How can a protein grip a surface that mixes charged side chains, an exposed tryptophan and glycines with no side chain at all? That was the problem posed by this site on single-stranded DNA-binding protein from Actinomycetes.

The target sequence: MYDTQITLTGRVGGDVTLREIADGRAVATFRVACRPSRYRDGEWVNGATSWHTVKAWNRLARHAASSLHSGDPVVVHGRLVADVWERDGAPQTSFEVVASAVGHDLSQGTTSFTKAAPAESRDSASQVGGEAGEQAMRQGGQQGGEQGGQQAA

The starting design, an 83-residue minibinder: GMKRYTKRLSDDIEVKVVVVDELDVFVNIYQGDNVGHMFFDYATRELESFDQEGDPEEIRELQEYVYENFLKEFIEEVIRENQ

A model of the two together, with the target as the first chain:
């Protein structure tokens, strides 16, 4: 219910890694370097660089992998998610941003836009049967399981 | 703008570098795939290293190799030319 939303600006580090997982969804992973600046004593002073891991899913993943390169200035908006595990009996925590929107930061330059191709005829909306029963849900899981809507560029 | 460089260090190691307007240096290390990356913060003069995917110890050794055989001198030149 109470998701933490975050917006960050920075530069992409490393390659955008794109992979497909077992259920046919795509995930893209990349890192963003964020450096704050402060005005102090008549001059601008940079703070330490913080790094954020960003994940994107499905169409946004593919568009990010095709569009973003190391060093690119970006804006990312999404949900901050904690990943918790144990190492040697001690809890470990890292944070990721699950992006809902990613774009080039145009305060740093220009870009050109290419419209996403229309979804194929097997859109999730066409195979999700509401009151039709289990068959529609099974098809929705294969072709239309991506209910997050279009992520337009 | 951004300036991009590519350097092959051996038969199986390639490095791609991006220097941005703030003079920070983004470094990607390839052994076929991108196996790790590094970041030089020009303002603080600190170098930070990240694995991409793989064995952290093998990636650290590779990053040390890239630093000693290329990146150290590259960074020193960036600093020297922009003092």
């Amino acid at each position: 219910m109470y998701d933490t939303q975050i917006t960050l600006t920075g530069r992409v580090g490393g390659d955008v890694t794109l992979r497909e997982i077992a259920d046919g969804r795509a995930v893209a992973t990349f890192r963003v370097a964020c450096r704050p600046s402060r005005y102090r004593d008549g001059e601008w002073v940079n703070g330490a660089t913080s790094w954020h891991t960003v994940k994107a899913w499905n169409r946004l993943a593919r568009h990010a992998a095709s569009s973003l390169h190391s060093g690119d200035p970006v804006v990312v908006h999404g949900r901050l998610v904690a990943d918790v595990w144990e190492r040697d009996g001690a809890p470990q925590t890292s944070f990721e941003v699950v992006a809902s929107a990613v774009g080039h930061d145009l305060s740093q330059g220009t870009t050109s836009f290419t419209k996403a191709a229309p979804a194929e005829s097997r859109d999730s909306a066409s195979q999700v049967g509401g009151e039709a029963g289990e068959q529609a849900m099974r098809q929705g899981g294969q072709q239309g399981g991506e209910q997050g809507g279009q992520q337009a560029a | 703008g951004m300036k991009r460089y590519t350097k092959r260090l051996s038969d199986d190691i390639e490095v791609k570098v991006v220097v941005v307007d703030e003079l920070d240096v983004f470094v990607n290390i390839y052994q076929g795939d991108n196996v790790g990356h590094m970041f030089f913060d020009y303002a603080t003069r600190e170098l930070e290293s990240f694995d991409q995917e793989g064995d952290p110890e093998e990636i650290r050794e590779l990053q040390e190799y890239v630093y000693e055989n290329f990146l150290k001198e590259f960074i020193e030149e960036v600093i020297r030319e922009n003092q």

A script chose the substitutions, applying each step to the best design so far. All structures and binding effects here were predicted by a model, not measured at the bench. Residues belong to the binder unless identified as the target's.

## Step 1: Two phenylalanines

With F26→T/F50→T, predicted affinity fell sharply. F26, on strand 3, had covered target R11, V12, G13, W51 and G71, while F50, on strand 5, had rested against target R31 and W51. The variant could not be placed reliably, perhaps because two small threonines could not replace those broad rings.

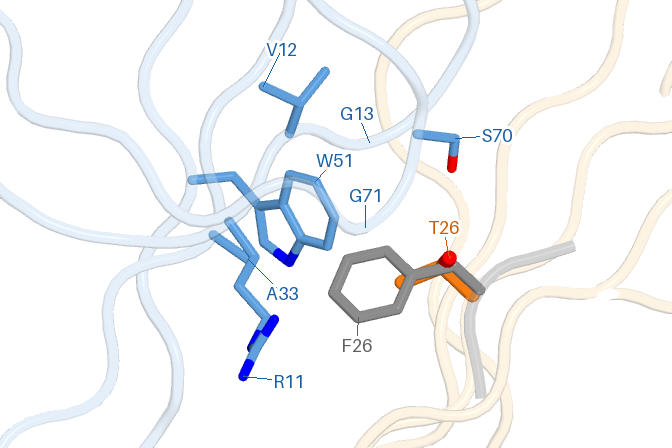
F26→T overlaid on the earlier pose near target R11, G13 and W51, with the old side chain gray, the new one orange and target residues blue. These views use one predicted model apiece and draw its polar contacts as dashes; only those that persist from model to model count as bonds in the text.

## Step 2: Strand 2 and a loop

V20→N/Q52→K was expected to hurt. V20 had leaned on target R11, and Q52 had hydrogen-bonded to target T17 and the target's D15 backbone. No dependable pose emerged to show which change mattered.

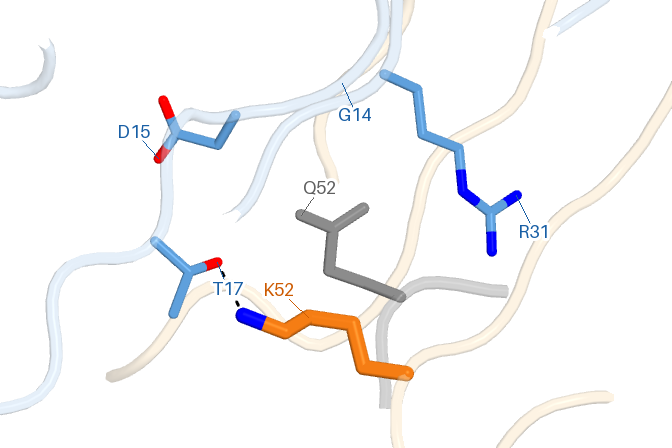
Q52→K beside target D15 and T17.

## Step 3: Two charged residues

Predicted affinity fell steeply after R4→K/D41→N. R4 had formed a salt bridge with target D72 and a hydrogen bond to the target's S70 backbone, and D41 had engaged target R35 and T49. The new pose was uncertain, but lysine's shorter reach and asparagine's lack of charge were both plausible causes.

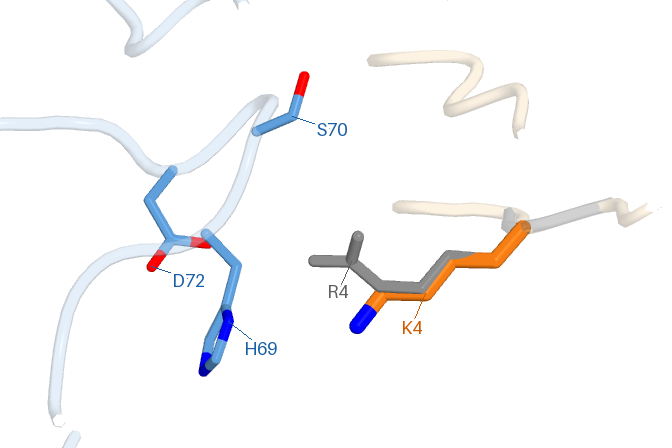
R4→K overlaid on the earlier pose near target S70 and D72.

## Step 4: Strand 3 and a loop

F26→L/A43→H was expected to hurt badly. A43 had only grazed the target, whereas F26 had spanned its central patch. Leucine is hydrophobic but has no flat face, which may have mattered, though the paired substitution and an unreliable pose left that open.

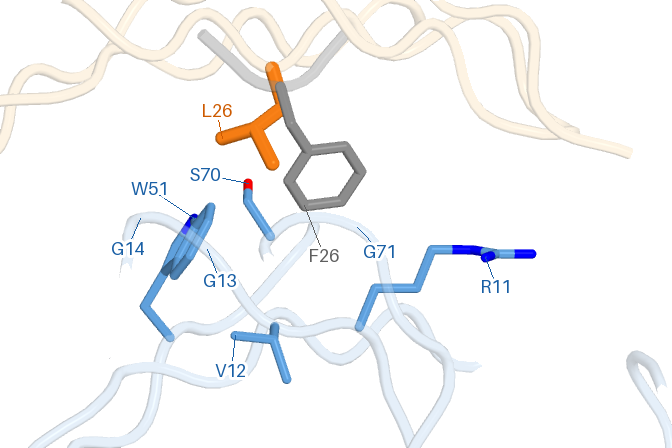
F26→L among target R11, G13 and W51.

## Step 5: Strand 4 and helix 2

Predicted affinity rose with H37→F/E73→D, and both were kept. Like histidine, F37 lay over target G13, G14 and W51, but it packed against target R31 instead of hydrogen-bonding to it. A larger, less polar ring may have suited the bare glycine surface, although its effect was not separated from that of D73, which made no lasting contact.

Elsewhere, V18 reached target S70 and E53 paired with target R19, while E22 released target R11 and Q52 lost its bond to target T17.

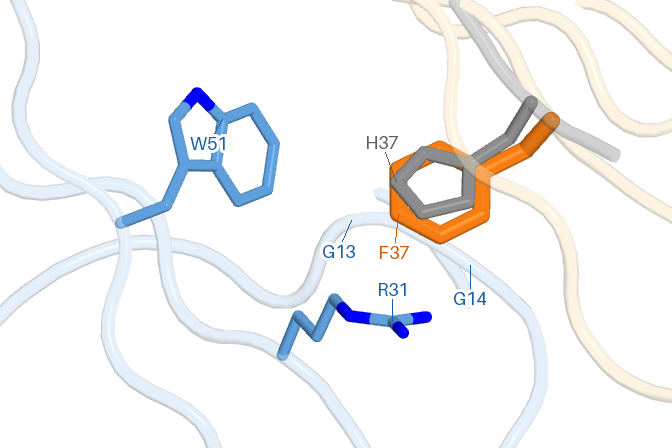
H37→F with target G13, G14, R31 and W51.

## Step 6: Position 7

K7→Y was expected to help, and it was carried forward. Neither side chain held on to the target from this strand 1 position. The salt bridge between E22 and target R11 returned, suggesting an indirect effect.

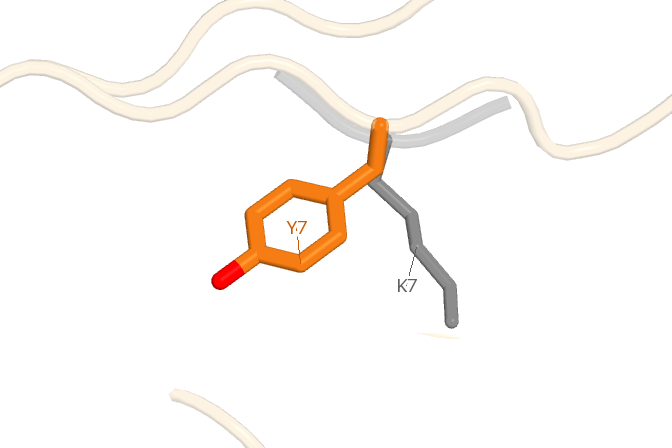
K7→Y, with no target residue near enough to draw.

## Step 7: Strand 4 and a loop

F39→V/E53→S brought a large fall in predicted affinity. F39 had lain against target T49 and W51, and E53 against target T17. Shortening both probably removed useful packing, but the model found no convincing arrangement to inspect.

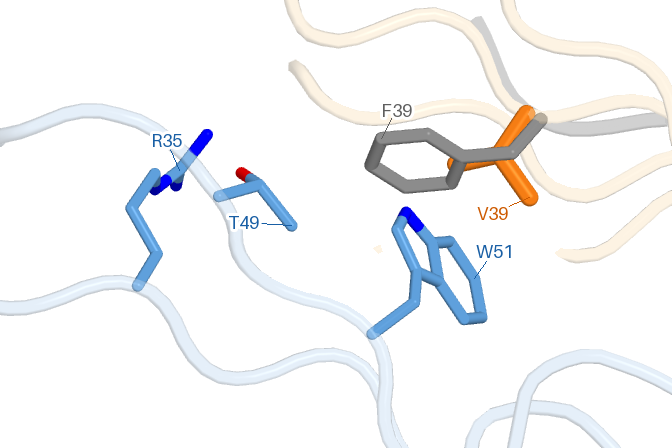
F39→V near target R35, T49 and W51.

## Step 8: Strand 5 and helix 1

After S49→K/R60→K, predicted affinity rose, making this the best design so far. Neither position touched the target consistently before or after, so the contacts did not explain the gain.

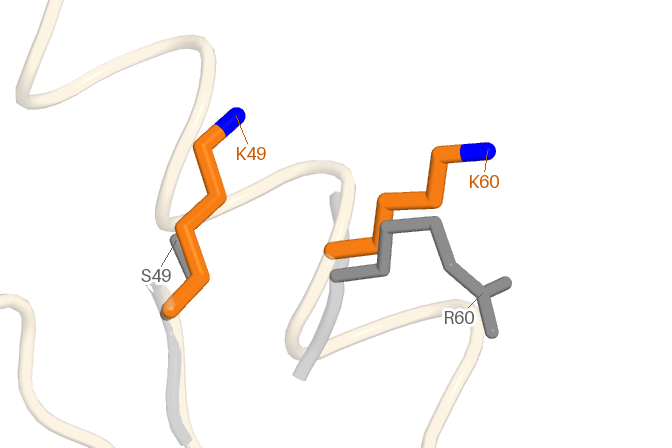
S49→K/R60→K, with no target residue within drawing range.

## Step 9: A loop and strand 5

E22→A/F50→V was expected to hurt considerably. Alanine gave up the salt bridge to target R11, and valine still touched target W51 but no longer target R31. The damage appeared to spread: F26 lost target V12 and G71, and N34 lost its bond to the target's D15 backbone.

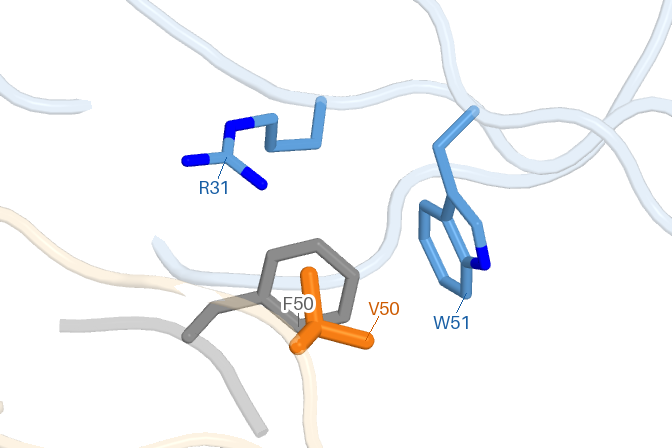
F50→V beside target R31 and W51.

## Step 10: Strand 4 and helix 1

Predicted affinity fell a long way with F37→H/E61→R. Histidine regained its hydrogen bond to target R31 but did not pack against that residue or target G13. This again suggested a preference for phenylalanine, though R61 could have contributed without touching the target.

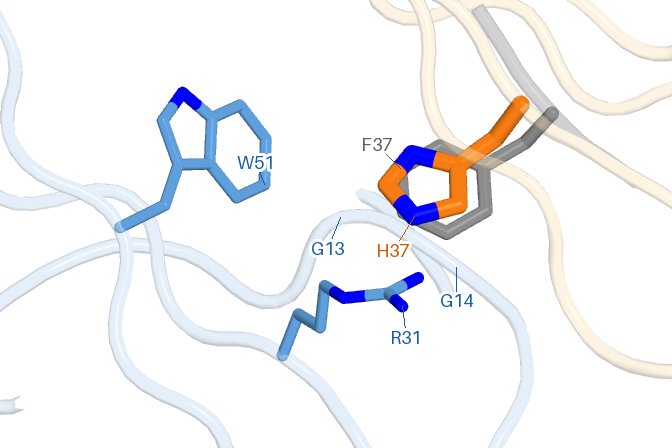
F37→H with target G13, G14, R31 and W51.

## Step 11: Strands 2 and 3

V20→D/F26→W made predicted affinity fall sharply. D20 replaced packing with a salt bridge to target R11, and E22 gained one to target R35. W26 reached target A33 and W51 but left target V12 and G71. Meanwhile, M2 and R4 lost their hold on target S70, G71 and D72. The new contacts apparently could not pay for abandoning that edge of the site.

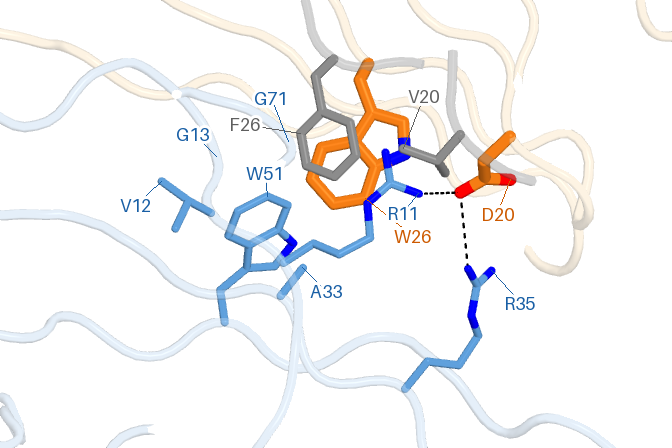
V20→D/F26→W among target R11, A33, W51 and G71.

## Step 12: Strands 2 and 5

V20→T/D51→I was expected to hurt greatly. Threonine preserved the packing against target R11, but I51 merely brushed target R31, where D51 had made a backbone hydrogen bond. N34 also left target D15, and F37 left target R31, so that side of the interface may have loosened.

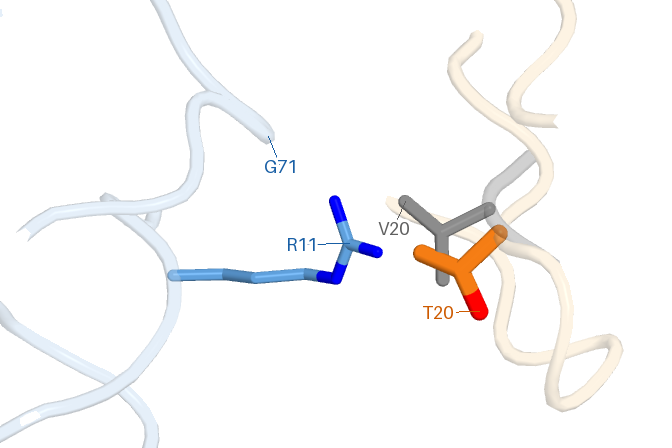
V20→T near target R11 and G71.

## Step 13: Strands 3 and 4

With Y30→N/D41→T, predicted affinity fell. Y30 had both packed against and hydrogen-bonded to target D15, and the shorter asparagine did neither. T41 only skimmed target R35 and T49, losing the salt bridge and hydrogen bond. Q52 picked up target G14, but N34 slipped off target D15 and F37 off target R31.

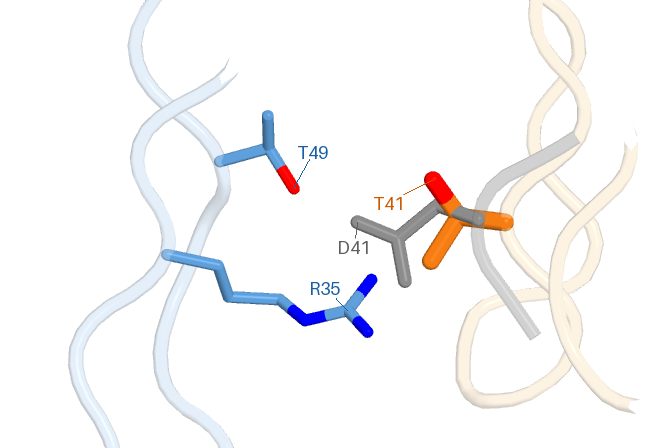
D41→T beside target R35 and T49.

## Step 14: Strands 3 and 5

V25→L/D51→T was expected to help, and both substitutions stayed. Position 25 made no stable target contact either way, but neighboring F26 regained target W51. Unlike isoleucine, T51 retained the backbone hydrogen bond to target R31. A small polar residue may have supported that geometry without needing a charge, though neither substitution was tested alone.

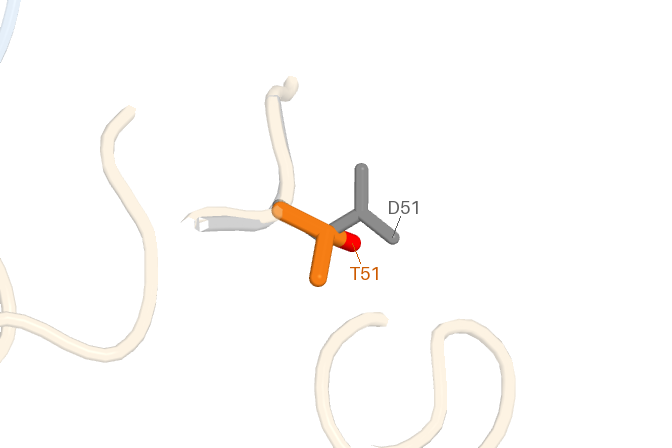
D51→T, with the old binder overlaid on the new pose and no target residue near enough to draw.

## Step 15: Strands 1 and 4

Y5→K/F37→Y left predicted affinity about level and was not kept. Position 5 stayed off the interface. Y37 covered target G13, G14 and W51 and hydrogen-bonded to target R31, while T51 lost its bond to that arginine and F26 lost target W51. Either six-membered ring seemed acceptable here.

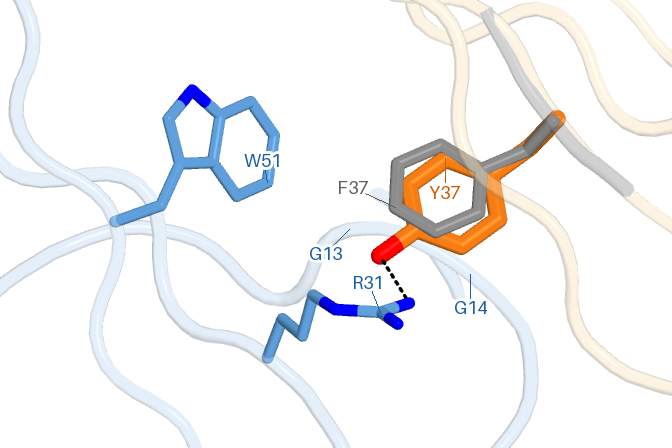
F37→Y with target G13, G14, R31 and W51.

## Step 16: Position 8

R8→A made little difference to predicted affinity, so the best design so far stood. The pose shifted, but neither residue had a persistent target contact, consistent with a dispensable side chain.

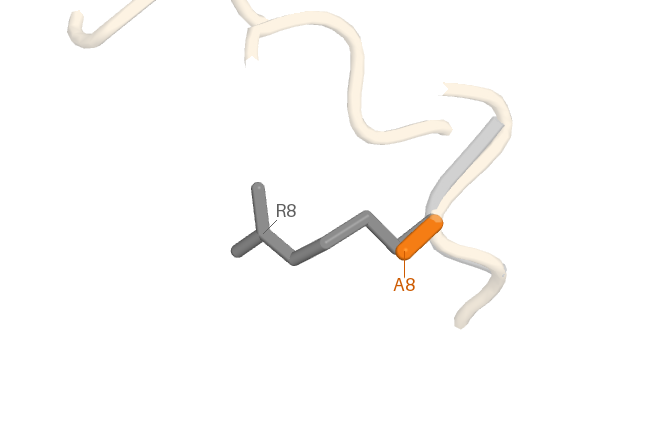
R8→A, with the old binder overlaid on the new pose and no target residue within drawing range.

## Step 17: Along strand 3

Predicted affinity fell heavily with D24→W/F26→T. W24 traded the salt bridge with target R35 for packing against target R11, A33 and R35. T26 offered only a hydrogen bond to target S70, and the links from E22 to target R11 and from T51 to target R31 disappeared. A ring nearby apparently could not stand in for the one at position 26.

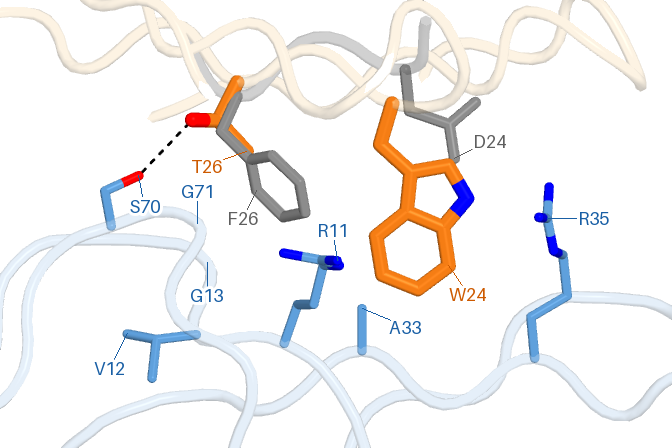
D24→W/F26→T among target R11, A33, R35 and S70.

## Step 18: A loop and strand 3

M2→W/F26→H was expected to hurt severely. W2 kept target G71 and added target P73. H26 hydrogen-bonded to target S70 and the backbones of target V12 and G71, but its packing shrank to target G71 alone. V18, E22 and F37 lost target S70, R11 and R31, respectively. Polar bonds seemed a poor exchange for broad nonpolar contact, perhaps because water must first be stripped from their partners.

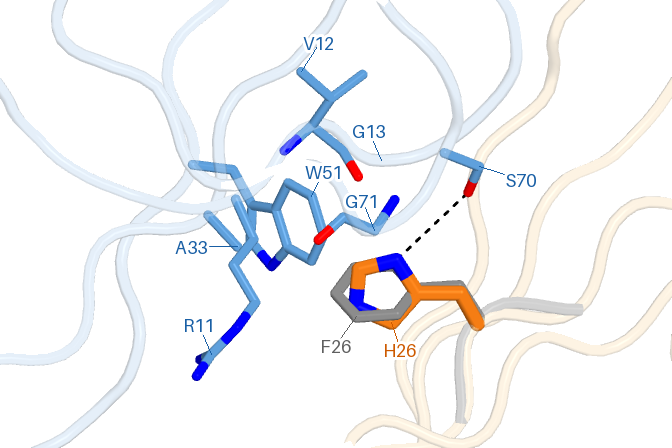
F26→H near target V12, S70 and G71.

## What this target wants

The best design overall came from step 14 and carried K7→Y/V25→L/H37→F/S49→K/D51→T/R60→K/E73→D. Its predicted affinity was far above the start's, and its interface was modelled with confidence.

Its sequence: GMKRYTYRLSDDIEVKVVVVDELDLFVNIYQGDNVGFMFFDYATRELEKFTQEGDPEEIKELQEYVYENFLKDFIEEVIRENQ

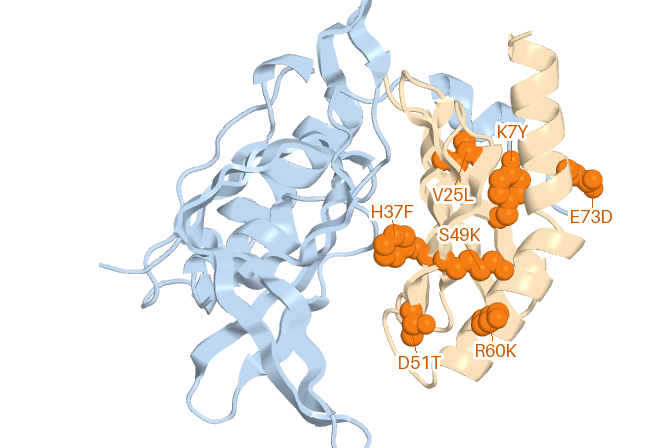
The whole final complex, with the target pale blue, the binder pale orange and side chains that differ from the start as orange spheres.

The predictions favor a sheet presenting four aromatic residues around target W51. F26 stretches toward target R11 and G71, phenylalanine or tyrosine at 37 covers target G13 and G14, F39 meets target T49, and F50 meets target R31. Every variant replacing F26, F39 or F50 fared far worse, although each carried a second substitution.

Around that core, they favor complementary charges: R4 for target D72, E22 for target R11, and D24 and D41 for target R35. They also favor valine at 20, Y30 and N34 against target D15, and a small polar residue at 51 that preserves the backbone bond to target R31. Positions outside the interface can contribute too, for reasons the contacts leave unclear. What the predictions disfavor is shrinking the core rings, putting histidine at 26 or 37, or gaining new contacts at the expense of established packing and salt bridges.